Interviewer: The target is the acyl carrier protein from Tsukamurella: MEESIREIVARHGRLTRAISEVAGGDDLYSLGLTSHAAVNVMLAIEDRFAIEFPDSDMSKNTFGTMDSIVATVHRLAG

The starting nanobody, numbered sequentially along its chain, is: QVQLQESGGGLVQAGGSLRLSCAASGTISSIRLFGWYRQAPGKERELVAGIRSSGRTFYADSVKSRFTISRDNAKNTVYLQMNSLKPEDTAVYYCAAYTNSDDMGIYWGQGTQVTVSS

This is the structural model for those sequences.
Amino acid sequence: MEESIREIVARHGRLTRAISEVAGGDDLYSLGLTSHAAVNVMLAIEDRFAIEFPDSDMSKNTFGTMDSIVATVHRLAG
Amino acid sequence: QVQLQESGGGLVQAGGSLRLSCAASGTISSIRLFGWYRQAPGKERELVAGIRSSGRTFYADSVKSRFTISRDNAKNTVYLQMNSLKPEDTAVYYCAAYTNSDDMGIYWGQGTQVTVSS
Repeated sequence: MEESIREIVARHGRLTRAISEVAGGDDLYSLGLTSHAAVNVMLAIEDRFAIEFPDSDMSKNTFGTMDSIVATVHRLAG
Repeated sequence: QVQLQESGGGLVQAGGSLRLSCAASGTISSIRLFGWYRQAPGKERELVAGIRSSGRTFYADSVKSRFTISRDNAKNTVYLQMNSLKPEDTAVYYCAAYTNSDDMGIYWGQGTQVTVSS
């Protein structure tokens, strides 16, 4: 799961650092994630895991770190 | 491919209202989400509101209860109703369309200026 999410973020997040160098707690917005790229990351995750983010999970906090994205996807896919 | 045309921007006094429109053409069936974004000078483009093809909406905290996104499927048009406008809402507003293609493409309109005077 986490490896697939990291691939999606690397492909769509337009980060300033290689995804292999991103720790789970690093602030993705400080690394270059934009609000419109975050929506693209969300949509790609929805396609990959056959889930839909509820409105309550469509916040800046959800996409703030790799850990928060993974935890959210685990909860929704579970 | 998708083309987007915004309209409805202009100058308004604080406390006033404006309604932005975004007319979509091209491969409309491929659009999975419309978004409204705004960009003030020297700032990053930020999400204001979005509407999924299902009709579910979401909003930035800064505009909740004041802005409403809606969609007219017959006209392929998305609207942003902006009430209780503040000078801080001054920006160029952009319509965006997200497609279900493999590239996860984002299509942008040209933008429409909204200026809120105090």

Designer: All structures and changes in binding here are computed, and none is confirmed by measurement.

Interviewer: If the binder carried Leu33Gln, would its binding get stronger?

Designer: No, it is predicted to weaken. Leu33 in CDR1 rests against the target's Val39, and the mutant cannot be placed reliably. A polar amide probably suits that hydrophobic neighbor poorly, so leucine stays.

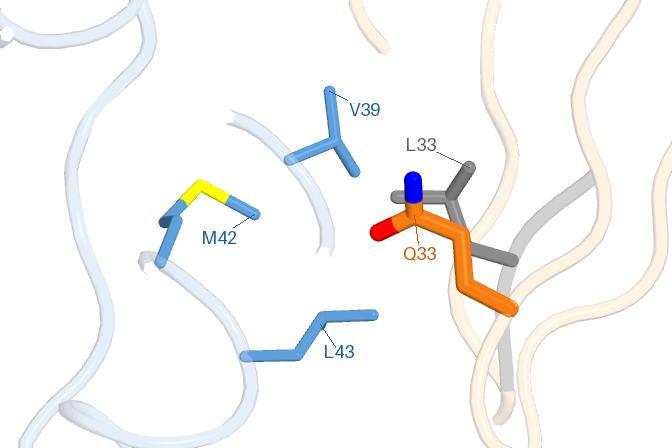
Leu33Gln beside the target's Val39, Met42 and Leu43, with the old side chain gray, the new one orange and target residues blue. In every panel, a dashed line is a polar contact in that particular model; only those that persist from model to model count as bonds in the text.

Interviewer: Hypothetically, would Arg32Tyr make binding worse or better?

Designer: Far worse, as modelled. Arg32, also in CDR1, lies along the target's Leu43 and forms a salt bridge with Asp47. The mutant's position is uncertain, but a rigid, uncharged ring may be a poor substitute for that long, flexible chain.

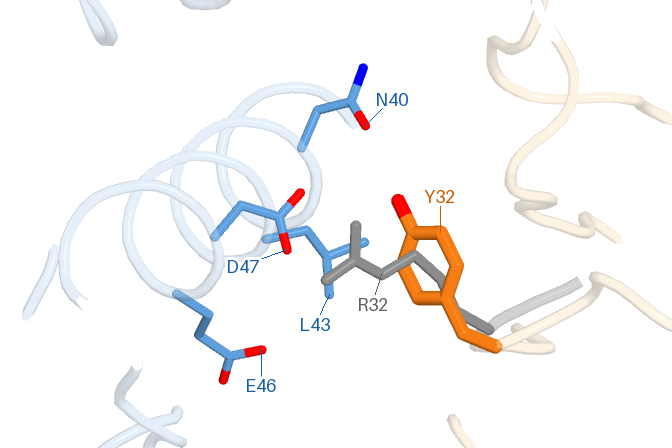
Arg32Tyr laid onto the earlier design's pose, near the target's Leu43, Glu46 and Asp47.

Interviewer: Is Asp103Trp bad news for binding?

Designer: Yes, the prediction is far worse. Asp103 in CDR3 only grazes the target's Arg11 and His12, and with tryptophan no dependable complex emerges. Such light contacts don't explain so large a loss.

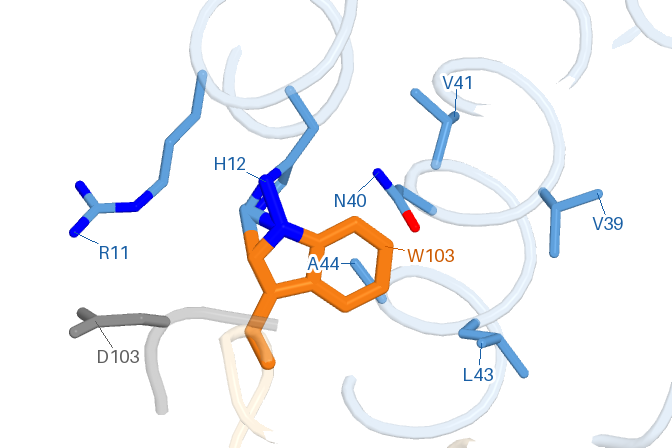
Asp103Trp with target residues including Arg11, His12 and Asn40.

Interviewer: What is your best estimate: does Tyr98Trp strengthen, weaken or preserve binding?

Designer: Weakens, by this estimate. Tyr98 in CDR3 hydrogen-bonds to the backbone of the target's His36 and touches Val39, Asn40 and Leu43. Tryptophan reaches the same residues, hydrogen-bonding to Asn40 instead. However, the binder's Leu33 loses the target's Val39, and its framework Tyr37 and Arg45 lose Ser35. The larger ring may nudge the partners apart.

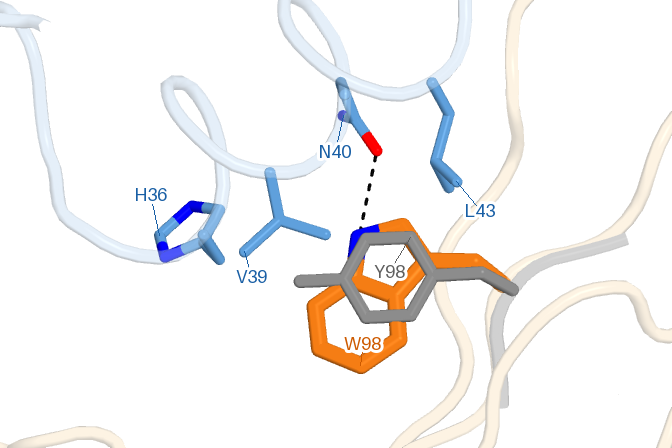
Tyr98Trp among the target's His36, Val39, Asn40 and Leu43.

Interviewer: With Met104Tyr, would binding get stronger?

Designer: Yes, it is predicted to, and this becomes the running best. Met104 in CDR3 has no stable contact. Tyrosine nestles against the target's His12, Leu43, Ala44 and Asp47, hydrogen-bonds to Asp47 and makes a backbone hydrogen bond with Asn40. The binder's Asp103 also gains a salt bridge to the target's Arg11. A ring with a polar tip seems well matched to this mixed surface.

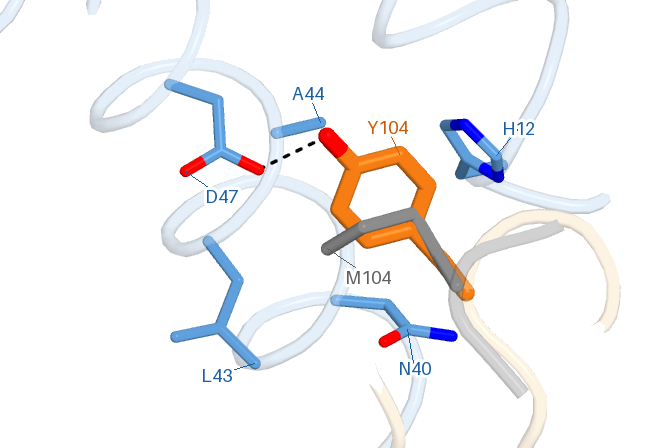
Met104Tyr with the target's His12, Asn40, Leu43, Ala44 and Asp47.

Interviewer: Would Tyr98Leu make that design worse or better?

Designer: Far worse, by prediction. Leucine keeps the target's Val39 and Leu43 but gives up tyrosine's contacts with His36 and Asn40. The binder's Ile106 also loses the target's His36, and its Tyr37 loses Ser35. Hydrophobic contact alone appears insufficient here.

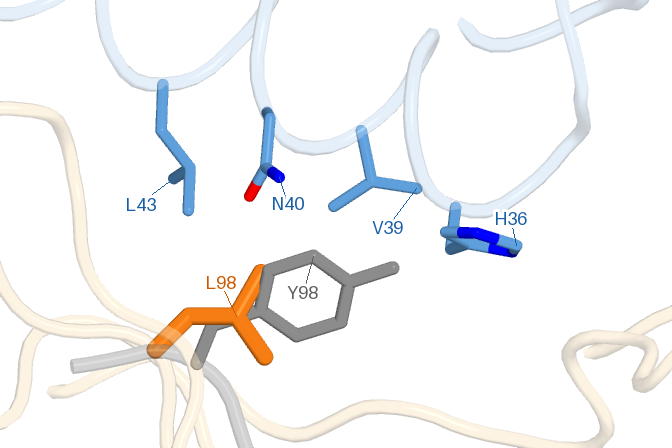
Tyr98Leu near the target's His36, Val39, Asn40 and Leu43.

Interviewer: Is Arg32Asn + Arg52Pro + Asp103Asn bad news?

Designer: Yes, modelled binding is much weaker, with no trustworthy placement. The original residues form salt bridges with the target's Asp47, Glu46 and Arg11, respectively, and all the replacements are uncharged. Proline may also distort CDR2, though no single replacement can be blamed.

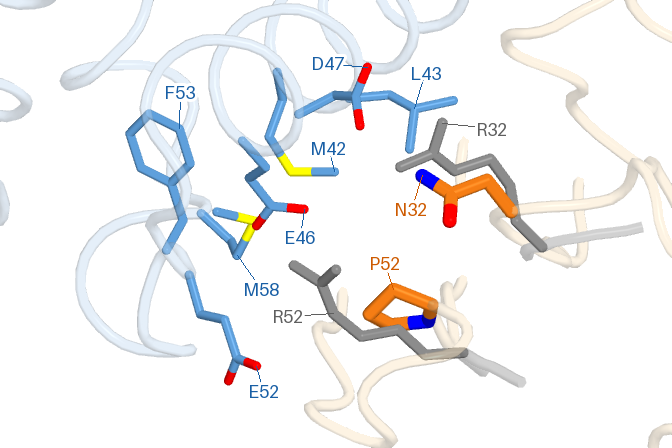
Arg52Pro and Arg32Asn near the target's Leu43, Glu46, Asp47 and Glu52.

Interviewer: Do you expect Tyr98His to strengthen, weaken or preserve binding?

Designer: It should strengthen it greatly, and it joins Met104Tyr in the running best. Histidine sits against the target's His36, Val39 and Leu43, trading tyrosine's bond to the His36 backbone for a hydrogen bond to Asn40. Tryptophan makes that bond too, so the advantage may be a smaller ring that leaves neighboring contacts intact.

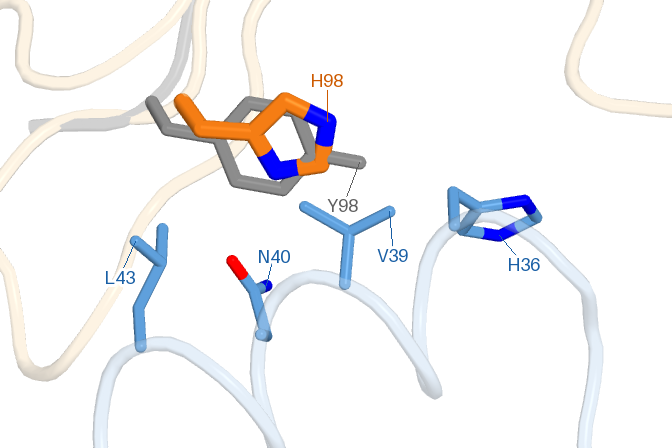
Tyr98His among the target's His36, Val39, Asn40 and Leu43.

Interviewer: If the binder carried Arg52Glu + Thr57Lys + Tyr104Thr, would it bind more strongly?

Designer: No, far more weakly in the model. At binder position 52, a salt bridge to the target's Glu46 gives way to neighboring negative charges. Threonine loses Tyr104's extensive contacts and merely brushes the target's Arg14. Lys57 in CDR2 has no lasting contact, where threonine skimmed the target's Asp55. Repulsion and lost packing are both plausible causes.

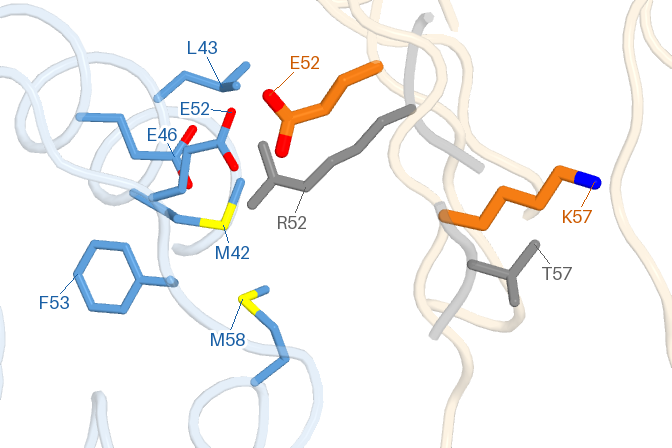
Arg52Glu and Thr57Lys with target residues including Glu46, Glu52 and Phe53.

Interviewer: Would Asp103Trp make the current running best worse or better?

Designer: Worse, as computed. Asp103 now has its salt bridge to the target's Arg11, which tryptophan exchanges for packing against Arg11 and His12. That lost pairing may contribute, but tryptophan also fares badly in the starting design, which lacks it, so bulk could matter too.

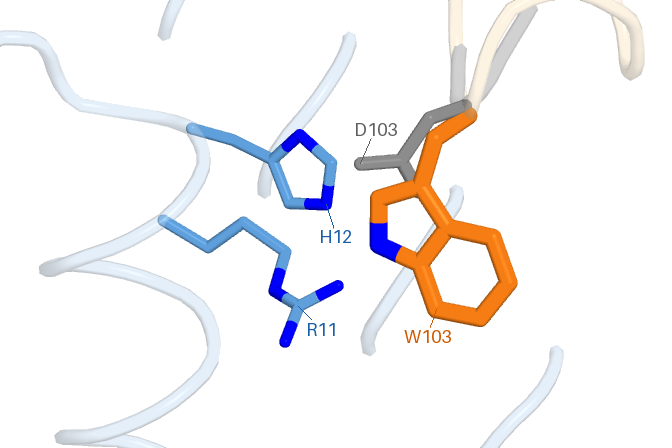
Asp103Trp beside the target's Arg11 and His12.

Interviewer: Is Ile31Val + Asp102Tyr + Gly105Ala bad news?

Designer: No, it is predicted good news, and all three enter the running best. Neither Val31 in CDR1 nor Tyr102 and Ala105 in CDR3 touch the target consistently; beforehand, only Gly105 grazes the target's Asn40. The binder's Tyr104 even loses its packing against the target's Asp47, keeping the hydrogen bond. The contacts don't explain the gain, and no one replacement can take credit.

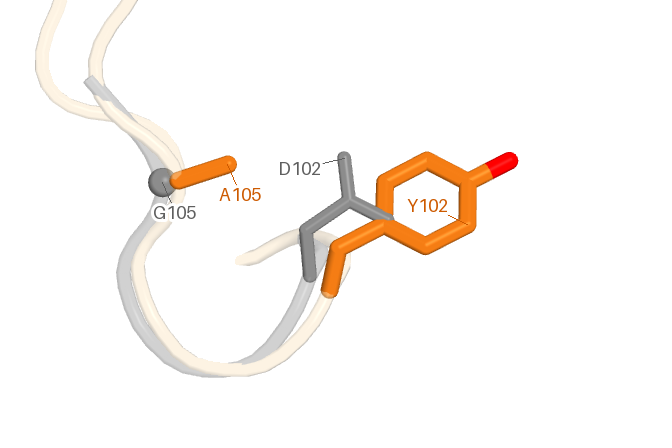
Gly105Ala and Asp102Tyr, with no target residue close enough to draw.

Interviewer: Your best estimate for Arg32Met + Arg56Ala + Tyr59His: strengthens, weakens or preserves?

Designer: Roughly preserves, by this estimate, so the running best stands. Methionine keeps the target's Leu43 but drops Arg32's salt bridges, now to both Glu46 and Asp47. In CDR2, alanine drops Arg56's bridge to the target's Glu52, while the binder's His59 newly brushes the target's Asp55 and its Phe58 gains contact there. Those bridges may be dispensable, or the changes may offset one another.

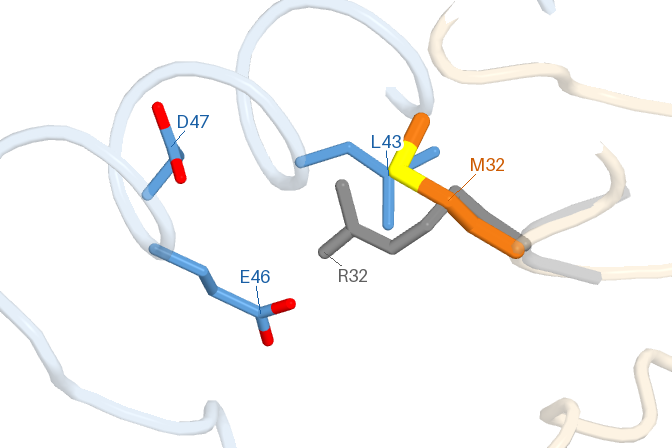
Arg32Met near the target's Leu43, Glu46 and Asp47.

Interviewer: With Leu33Ile + Phe58Tyr + Asp103Ser, would binding get stronger?

Designer: No, the model has it weakening. Binder position 33 shifts from the target's Val39 to Leu43, position 58 keeps the target's Met58, and serine forfeits the salt bridge to Arg11. The binder's His98 also loses the target's Leu43, and its Arg52 loses a bridge to Glu52. Which replacement matters most is unresolved.

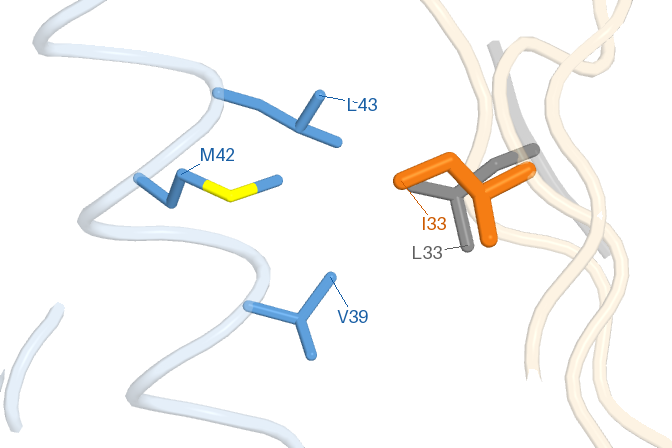
Leu33Ile beside the target's Val39, Met42 and Leu43.

Interviewer: Hypothetically, is Arg32Lys worse or better?

Designer: Neither, by prediction, so arginine stays. Lysine retains the target's Leu43 and the Asp47 salt bridge, losing the one to Glu46. Together with the methionine mutant, this suggests a long, flexible chain against Leu43 matters more than every charge pair.

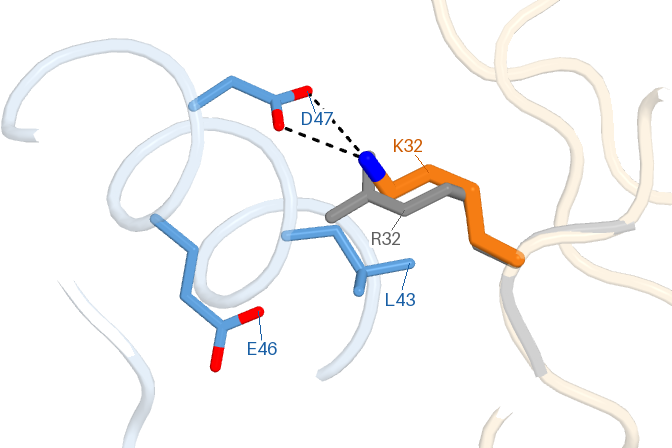
Arg32Lys with the target's Leu43, Glu46 and Asp47.

Interviewer: Would Tyr104Lys be bad news?

Designer: Yes, binding is expected to weaken. Lysine could in principle pair with the target's Asp47, yet it holds none of tyrosine's contacts, and the binder's Ile106 loses the target's Asn40. The site seems to favor a broad ring over a flexible chain.

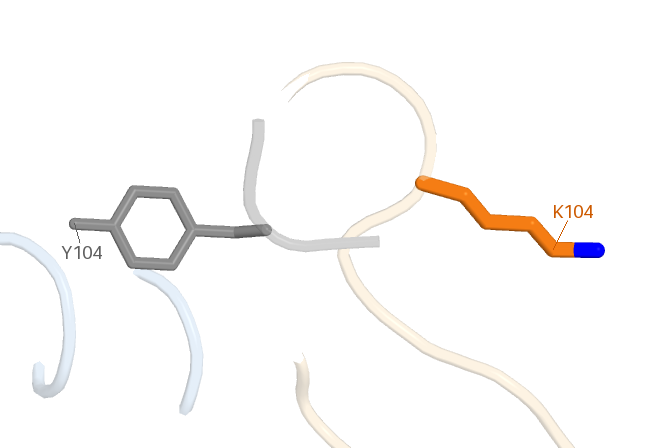
Tyr104Lys, with the old binder laid onto the new pose and no target residue close enough to draw.

Interviewer: Does His98Met strengthen, weaken or preserve binding, by your estimate?

Designer: It is predicted to weaken it sharply. Methionine still touches the target's His36 and Val39 but loses Leu43 and the hydrogen bond to Asn40. As with leucine, a nonpolar side chain seems to leave this site's polar groups unserved.

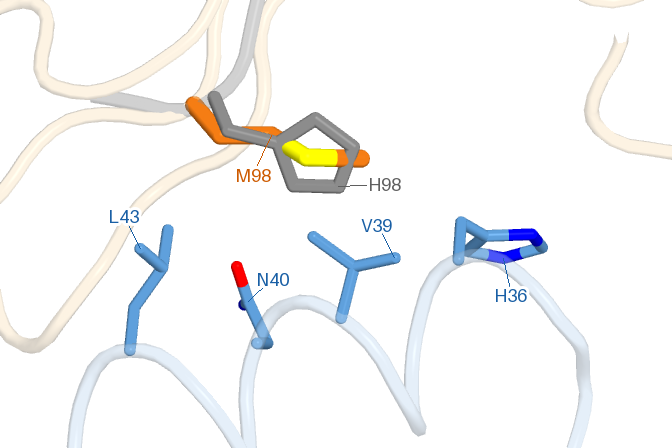
His98Met among the target's His36, Val39, Asn40 and Leu43.

Interviewer: Which design is best overall?

Designer: The one carrying Ile31Val + Tyr98His + Asp102Tyr + Met104Tyr + Gly105Ala, with a confidently modelled interface and far better predicted binding than the start: QVQLQESGGGLVQAGGSLRLSCAASGTISSVRLFGWYRQAPGKERELVAGIRSSGRTFYADSVKSRFTISRDNAKNTVYLQMNSLKPEDTAVYYCAAHTNSYDYAIYWGQGTQVTVSS

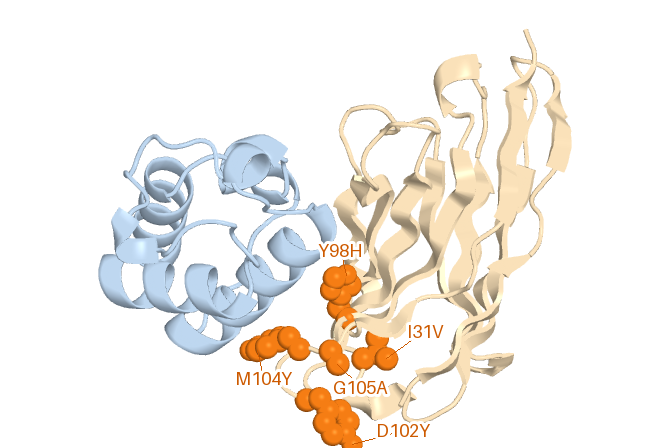
The final complex, target pale blue and binder pale orange, with side chains that differ from the start as orange spheres.

Interviewer: What does this target want from a binder?

Designer: The predictions favor covering its helical surface from Ser35 to Asp47 with rings that can also hydrogen-bond: a compact histidine at binder position 98, reaching the target's Asn40, and tyrosine at 104, reaching Asp47. Around them, they favor leucine at 33 against the target's Val39, a long, flexible residue at 32 along Leu43, and aspartate at 103 facing Arg11.

The best model also sets the binder's Arg52 against the target's Glu46 and Glu52, and its Phe58 against the target's Met58. The binder's framework Tyr37, Arg45, Leu47 and Trp108 hold the target's Ser35 and His36, though none is varied here.

The predictions disfavor tryptophan, leucine or methionine at binder position 98, lysine at 104, tryptophan at 103, tyrosine at 32 and glutamine at 33. Negative charge at 52 also looks unwise, although that evidence comes from a combined mutant.